# Side-chain swaps in a minibinder against a Gcp-like protein

The target is a Gcp-like domain-containing protein from Metamycoplasma.

Target sequence: MKLFLETSLEDLYLALIDKNNKIVKSIHIPSLVKKTDALFCEINNLFDNTNYSIHNIKAIYVTLGPGSFSGARIGLLFARTIAQVTNVKMFVTYTYELFKKQLQLSKKWENLVLIKANKHSQYKIDFHQDEITTTLIENNNNYHAFDYKQFEAKTVLYLATFKEVKNPMEIELAYLHNPQIGGLK

Starting minibinder sequence: NKYWKLFLKIMAKDYKEYEELIPRLEPTKEELKKIDKAFKKFKRKLIRTGKIVFRLMDEEARRKQ

Predicted structure:
Amino acid sequence: MKLFLETSLEDLYLALIDKNNKIVKSIHIPSLVKKTDALFCEINNLFDNTNYSIHNIKAIYVTLGPGSFSGARIGLLFARTIAQVTNVKMFVTYTYELFKKQLQLSKKWENLVLIKANKHSQYKIDFHQDEITTTLIENNNNYHAFDYKQFEAKTVLYLATFKEVKNPMEIELAYLHNPQIGGLK
Amino acid sequence: NKYWKLFLKIMAKDYKEYEELIPRLEPTKEELKKIDKAFKKFKRKLIRTGKIVFRLMDEEARRKQ
């Protein structure tokens, strides 16, 4: 079993994914401001009415932002703690890689993605000339929403954007410089 | 399982205390150092607690077989 945590964007999204990359169960809470209280409760609820527990998890997938500063940190902290105390593998990607995949799978390609950071700020992600640039700008309420239904329809293609973390402790160093949760630079 | 639920509650409580140290605006260099120090201490506590909790969960699962 795979555990998928997307806590870096405006919403809270959790999923259990089987060995065939099919969604067994998911929880999606739109526009969740206080992810800290909800995350651990909803992780527990995710296993409810399933034949699975945390012992069945072989890999955890987590996003590193940019986006919600506290959301990305709490998701990473959970995944890193489990990977440190068990043999569970940890996989990570950036939020803009998920948006890029979603744009590639749609007929609406854009070179620009806007990702909510907080009430006052959003990230401008530019996919110009095979480069990805990130700039923090004022939030004008025009940020993009990630389509989790498309994620569930094309799960394996999104999971392919993730990279295995060989040493979970090394990730913590990458986000200390900038609130965008830089991760695996 | 009661140990798993306890672990989740401990993580939620301890992260809330840590999160209260994070300023809403760009932190100063001194605030960043304080945040990093607190975060390192917090991570070590959770790793130690997690090892105990998962050991207890494994022992309970074996007894129920």

Every structure and binding outcome described here is a computational prediction, not a measurement.

## Along the binder's second helix

The first mutant has glutamate in place of the binder's Lys40, which makes no stable contact with the target. The swap is predicted to be helpful, and this mutant becomes the baseline, the design on which further swaps are made and judged. Glu40 lies near the like charge of target Glu172, so its own surroundings do not explain the gain. The benefit may arise nearby, where binder Asp36 forms a salt bridge with target Arg73 and binder Ile35 meets target Phe69.

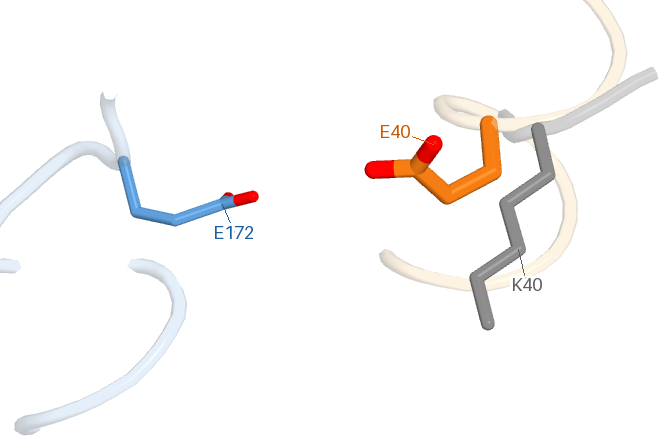
Glutamate (orange) in place of binder Lys40 (gray), with target Glu172 (blue). These views use one predicted model apiece and draw its polar contacts as dashes; the text counts only contacts that most of the models share.

Near the end of the same helix, the next mutant has tyrosine in place of Met57, which rests against target His55. It underperforms in silico and is set aside. The ring reaches target Ile54 as well as His55, while binder Trp4 trades target Ile82 for Ile43. The bulkier side chain may be disturbing the neighboring hydrophobic fit.

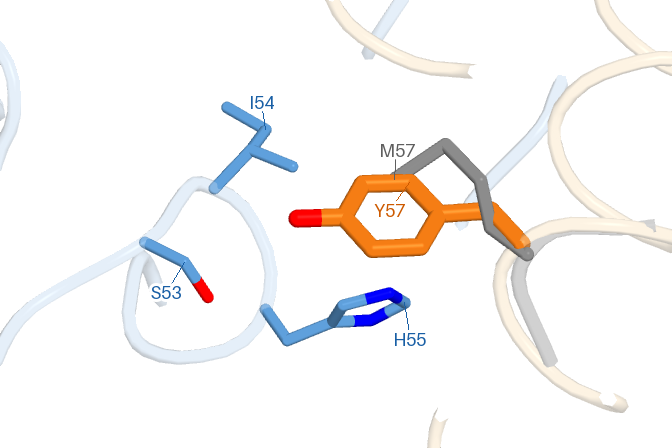
Tyrosine in place of binder Met57, with target Ser53, Ile54 and His55.

Methionine in place of binder Asp36 alters the salt-bridge partner of target Arg73. The result is a predicted loss, so aspartate stays. Methionine only grazes the arginine, and binder Leu32 and Ile35 both part from target Phe69. A nonpolar side chain cannot pair with the guanidinium group, which probably loosens this stretch of helix.

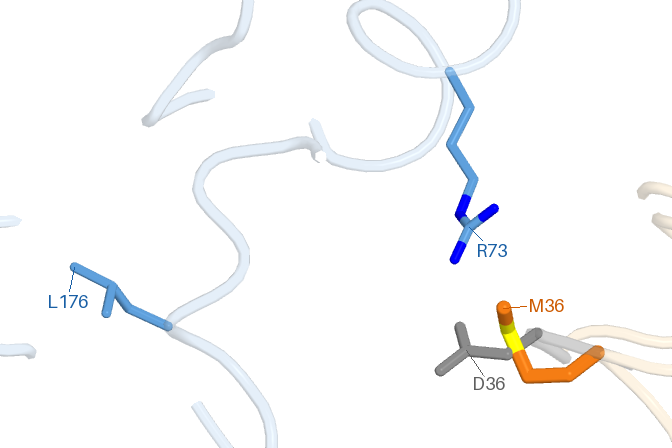
Methionine in place of binder Asp36, with target Arg73 and Leu176.

## Around target Leu77, Arg80 and Thr81

Another mutant carries methionine in place of Leu46, a second-helix residue that leans on target Leu77. This swap is predicted to be harmless but is not kept. Methionine retains that contact and adds target Thr81, while binder Tyr15 and Glu19 each lose a hydrogen bond to target Ser70. The added packing and lost polar contacts may cancel.

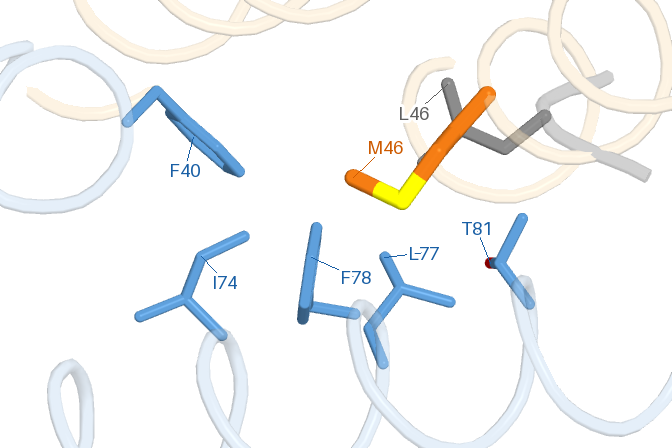
Methionine in place of binder Leu46, with target Leu77, Phe78 and Thr81.

On the binder's first helix, tyrosine in place of Phe7 adds a hydroxyl to a ring that touches target Thr81. The change is predicted to be tolerated, and the baseline stands. Tyrosine makes only marginal contact with that threonine, but binder Met11 now reaches it, perhaps making up the difference.

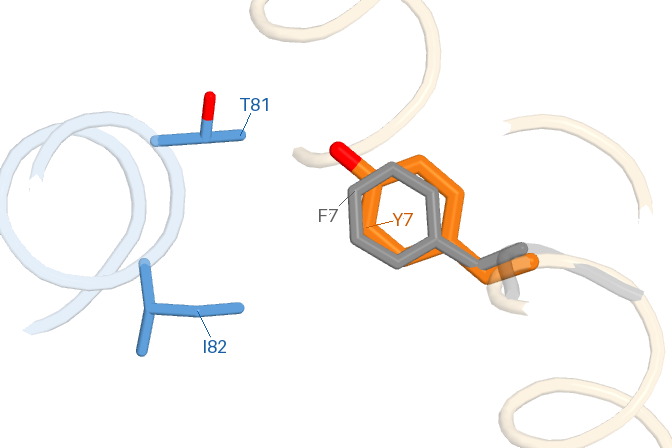
Tyrosine in place of binder Phe7, with target Thr81 and Ile82.

Three binder swaps come together next: tyrosine in place of Leu8, serine in place of Asp36 and phenylalanine in place of Lys43. In the baseline, Leu8 on the first helix touches target Phe40 and Asn44, and Asp36 pairs with target Arg73. Lys43 on the second helix lies against target Leu77, Arg80 and Met169. The combination is predicted to be harmful and is dropped. No reliable binding arrangement emerges, so the new contacts are unknown and no single swap can be blamed.

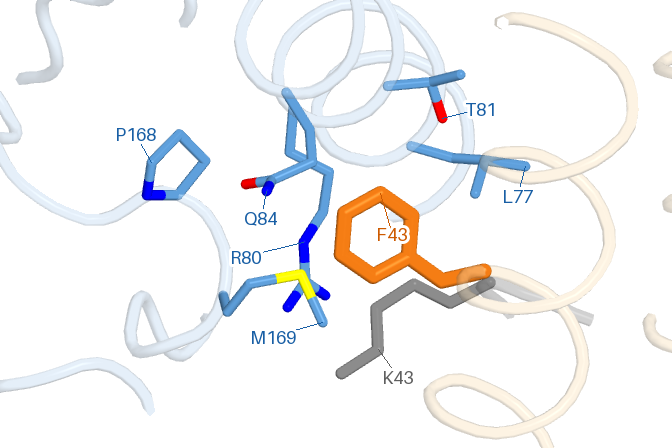
Phenylalanine in place of binder Lys43, with target Leu77, Arg80, Thr81 and Met169.

The following mutant has valine in place of Phe7 and, in the binder's loop, arginine in place of both Ile22 and Glu26. Phe7 touches target Thr81, Ile22 meets target Phe69 and Ser70, and Glu26 rests on target Leu136. This set is predicted to be severely damaging and is discarded. Its placement on the target is uncertain. Lost hydrophobic surface or added positive charge could be responsible, but the effects cannot be separated.

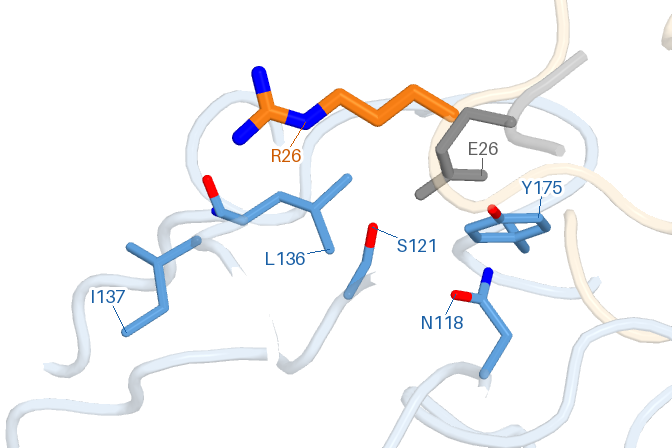
Arginine in place of binder Glu26, overlaid on the baseline's pose, with target Asn118, Ser121 and Leu136.

Leucine in place of binder Lys43 is then tried alone. The lysine lies along target Leu77 and Met169, with its positive charge near target Arg80. This swap brings a large predicted gain and enters the baseline. Leucine keeps those neighbors and adds target Thr81, while binder Glu40 forms a salt bridge with target Arg80 and binder Phe39 reaches target Leu76. The likely reason is that leucine supplies the hydrocarbon this patch favors without repelling the arginine, which can then pair with the glutamate.

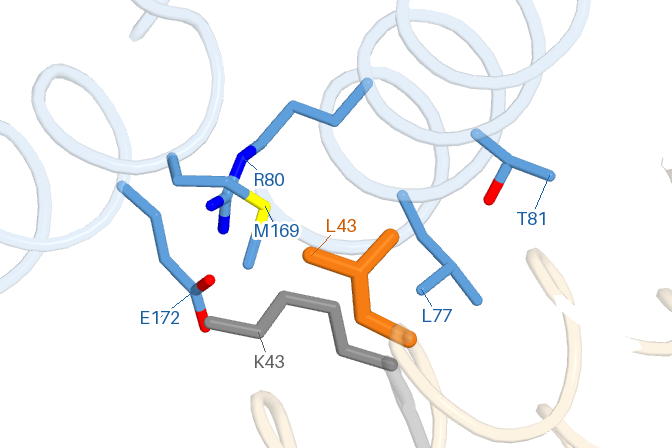
Leucine in place of binder Lys43, with target Leu77, Arg80, Thr81 and Met169.

A mutant spanning both helices has leucine in place of Met11, phenylalanine in place of Asp36 and alanine in place of Phe39. Met11 contacts target Phe40, Phe78 and Thr81, Asp36 pairs with target Arg73, and Phe39 covers target Arg73, Leu76 and Leu77. A large predicted loss rules the mutant out. Its new contacts cannot be assigned with confidence. Removing a salt bridge and a broad ring together is a plausible cause, though no swap is isolated.

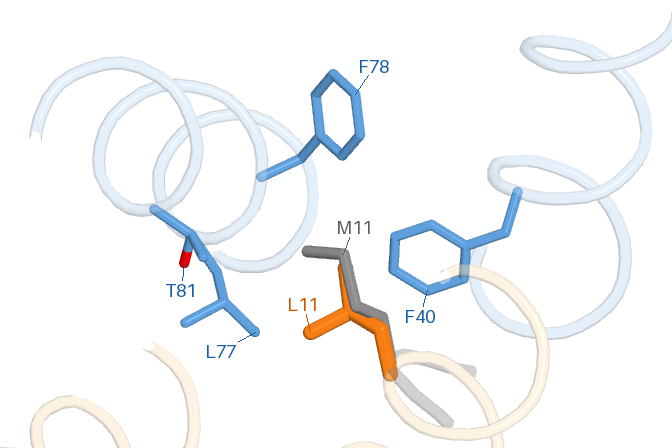
Leucine in place of binder Met11, with target Phe40, Leu77, Phe78 and Thr81.

## The loop between the binder's helices

Aspartate in place of Arg24 and arginine in place of Leu25, both in the loop, accompany leucine in place of Phe42 on the second helix. None of the old residues touches the target consistently. The mutant outperforms the baseline in silico, and all three swaps carry forward. Leu42 settles against target Leu77, Asp24 just brushes target His120, and Arg25 finds no lasting partner. Leucine may fit the hydrophobic patch better, but the credit belongs to the set.

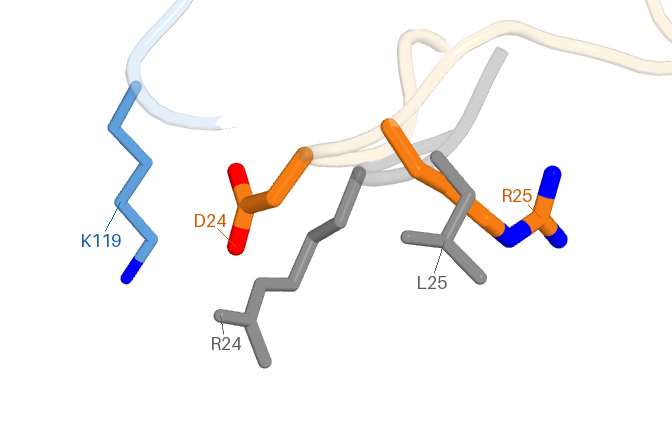
Aspartate in place of binder Arg24 and arginine in place of Leu25, with target Lys119.

Next comes tryptophan in place of binder Glu26, the loop's contact with target Leu136. It is predicted to be neutral, and glutamate remains. The indole spreads across target Phe69, Tyr123, Leu136, His177 and Pro179. The contacts do not explain why so much extra packing brings no benefit.

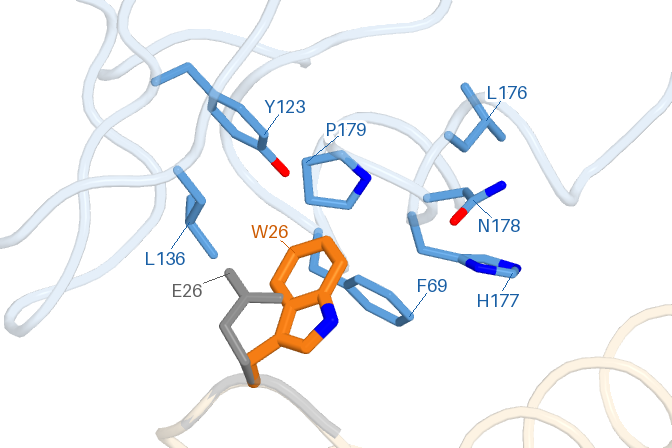
Tryptophan in place of binder Glu26, with target Phe69, Tyr123, Leu136, His177 and Pro179.

## Near target Asn44, Ser70 and Arg73

Threonine in place of binder Leu8 changes a side chain that lies against target Phe40 and Asn44. The swap is predicted to be tolerated, without being adopted. Threonine and binder Trp4 both hydrogen-bond to the asparagine, which may compensate for the lost hydrophobic contact.

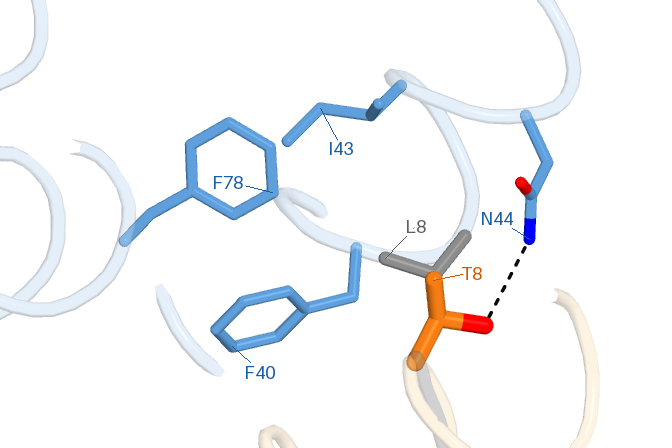
Threonine in place of binder Leu8, with target Phe40, Ile43, Asn44 and Phe78.

Another mutant has asparagine in place of Asp36, which by now pairs with target Arg73, touches target Leu173 and hydrogen-bonds to target His177. It matches the baseline in silico, so aspartate stays. Asparagine retains only the arginine, through a hydrogen bond. Set beside the methionine result, this suggests that a polar partner matters more here than a full charge.

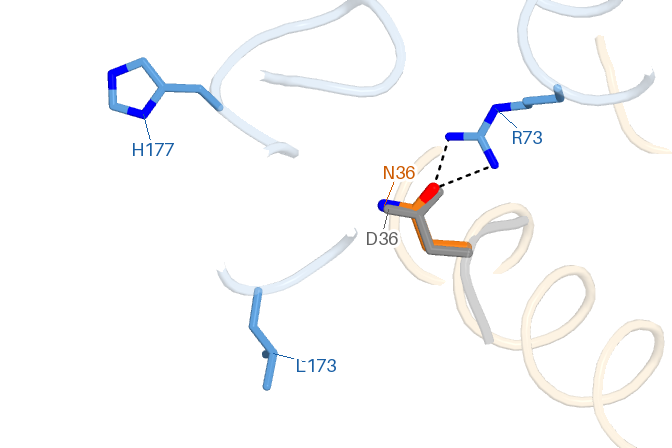
Asparagine in place of binder Asp36, with target Arg73, Leu173 and His177.

On the first helix, threonine in place of Glu19 shortens a residue that hydrogen-bonds to target Thr36 and Ser70. Neither gain nor loss is predicted, and the baseline is unchanged. Threonine scarcely reaches target Thr36, while binder Tyr15 exchanges a hydrogen bond with target Ser70 for one with the backbone of target Ile74. The glutamate's bonds appear dispensable, perhaps because water competes for them.

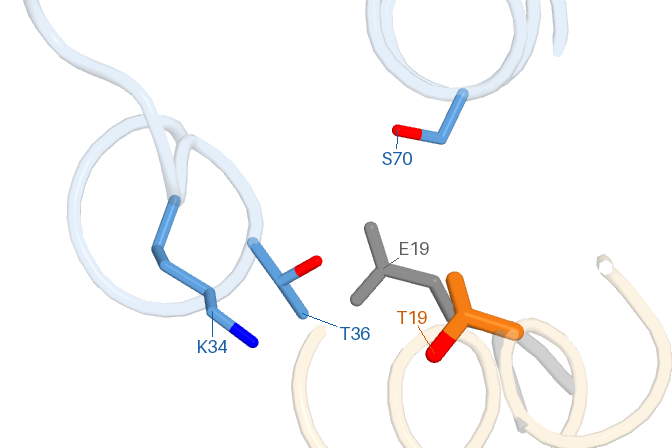
Threonine in place of binder Glu19, with target Lys34, Thr36 and Ser70.

## Beside target Phe69 and His55

Early in the second helix, glutamate goes in place of Leu32, which contacts target Phe69 and His177. The swap is predicted to be harmless, though it is not retained. Glutamate leaves the histidine but still meets the phenylalanine, probably through its methylene groups.

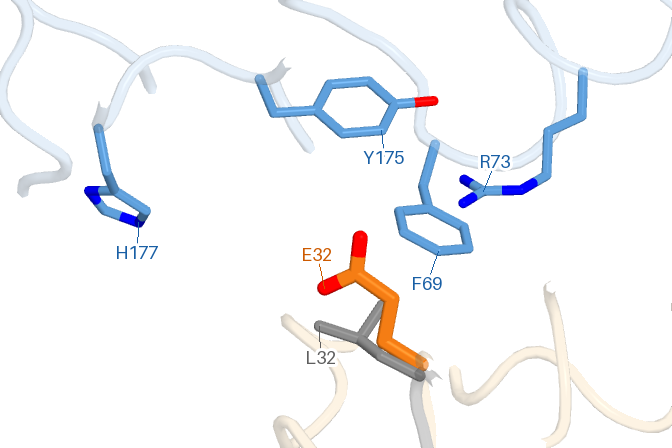
Glutamate in place of binder Leu32, with target Phe69, Arg73, Tyr175 and His177.

Leucine in place of binder Met57 revisits the contact with target His55. This mutant draws level in silico, and methionine stays. Leucine only skims target Ile54 and His55. Together with the tyrosine result, this suggests that the position contributes little and poorly accommodates a bulky ring.

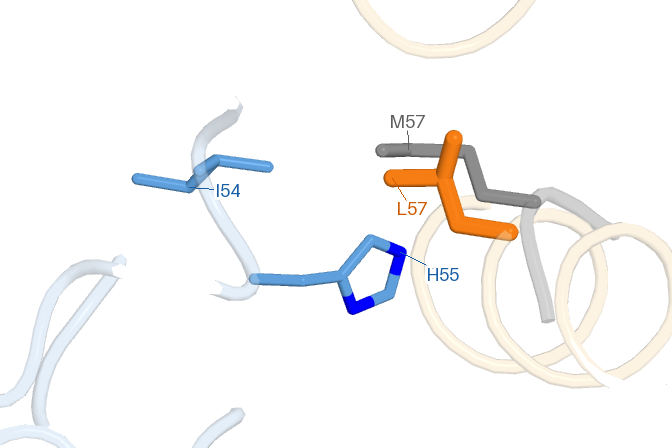
Leucine in place of binder Met57, with target Ile54 and His55.

## The interface as a whole

The best design in the series carries Asp24, Arg25, Glu40, Leu42 and Leu43. It far outperforms the starting design in silico, and its interface is predicted with confidence.

Final minibinder sequence: NKYWKLFLKIMAKDYKEYEELIPDREPTKEELKKIDKAFEKLLRKLIRTGKIVFRLMDEEARRKQ

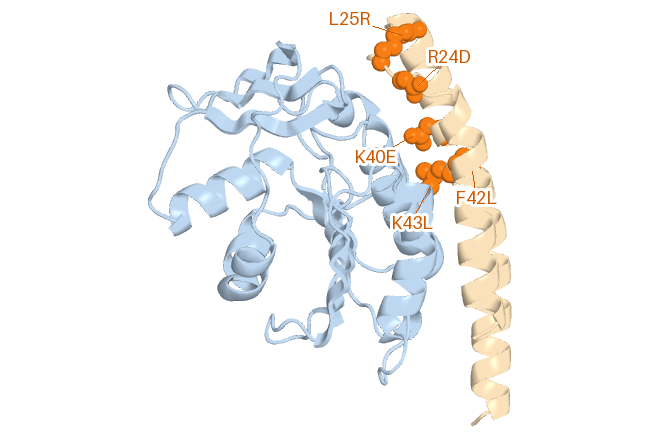
The final complex, with the target pale blue, the binder pale orange and side chains that differ from the start as orange spheres.

The predictions favor a hydrophobic face against the target helix that bears Leu77 and Thr81, supplied by binder Phe7, Met11, Tyr15, Phe39, Leu42, Leu43, Leu46 and Ile47. Leucine rather than lysine at position 43 is the clearest single preference. Binder Trp4 and Phe54 extend this face to target Ile54 and Ile82, and binder Ile22 and Ile35 cover target Phe69, though none of these four is tested alone.

The models also favor polar partners for the target's arginines: aspartate or asparagine at binder position 36 for Arg73, and glutamate at 40 for Arg80. Binder positions 7, 8, 19, 26, 32, 46 and 57 each accept an alternative without predicted benefit. The predictions argue against positive charge beside target Arg80, a nonpolar side chain at binder position 36 and tyrosine at 57, and extra contact alone does not ensure stronger predicted binding.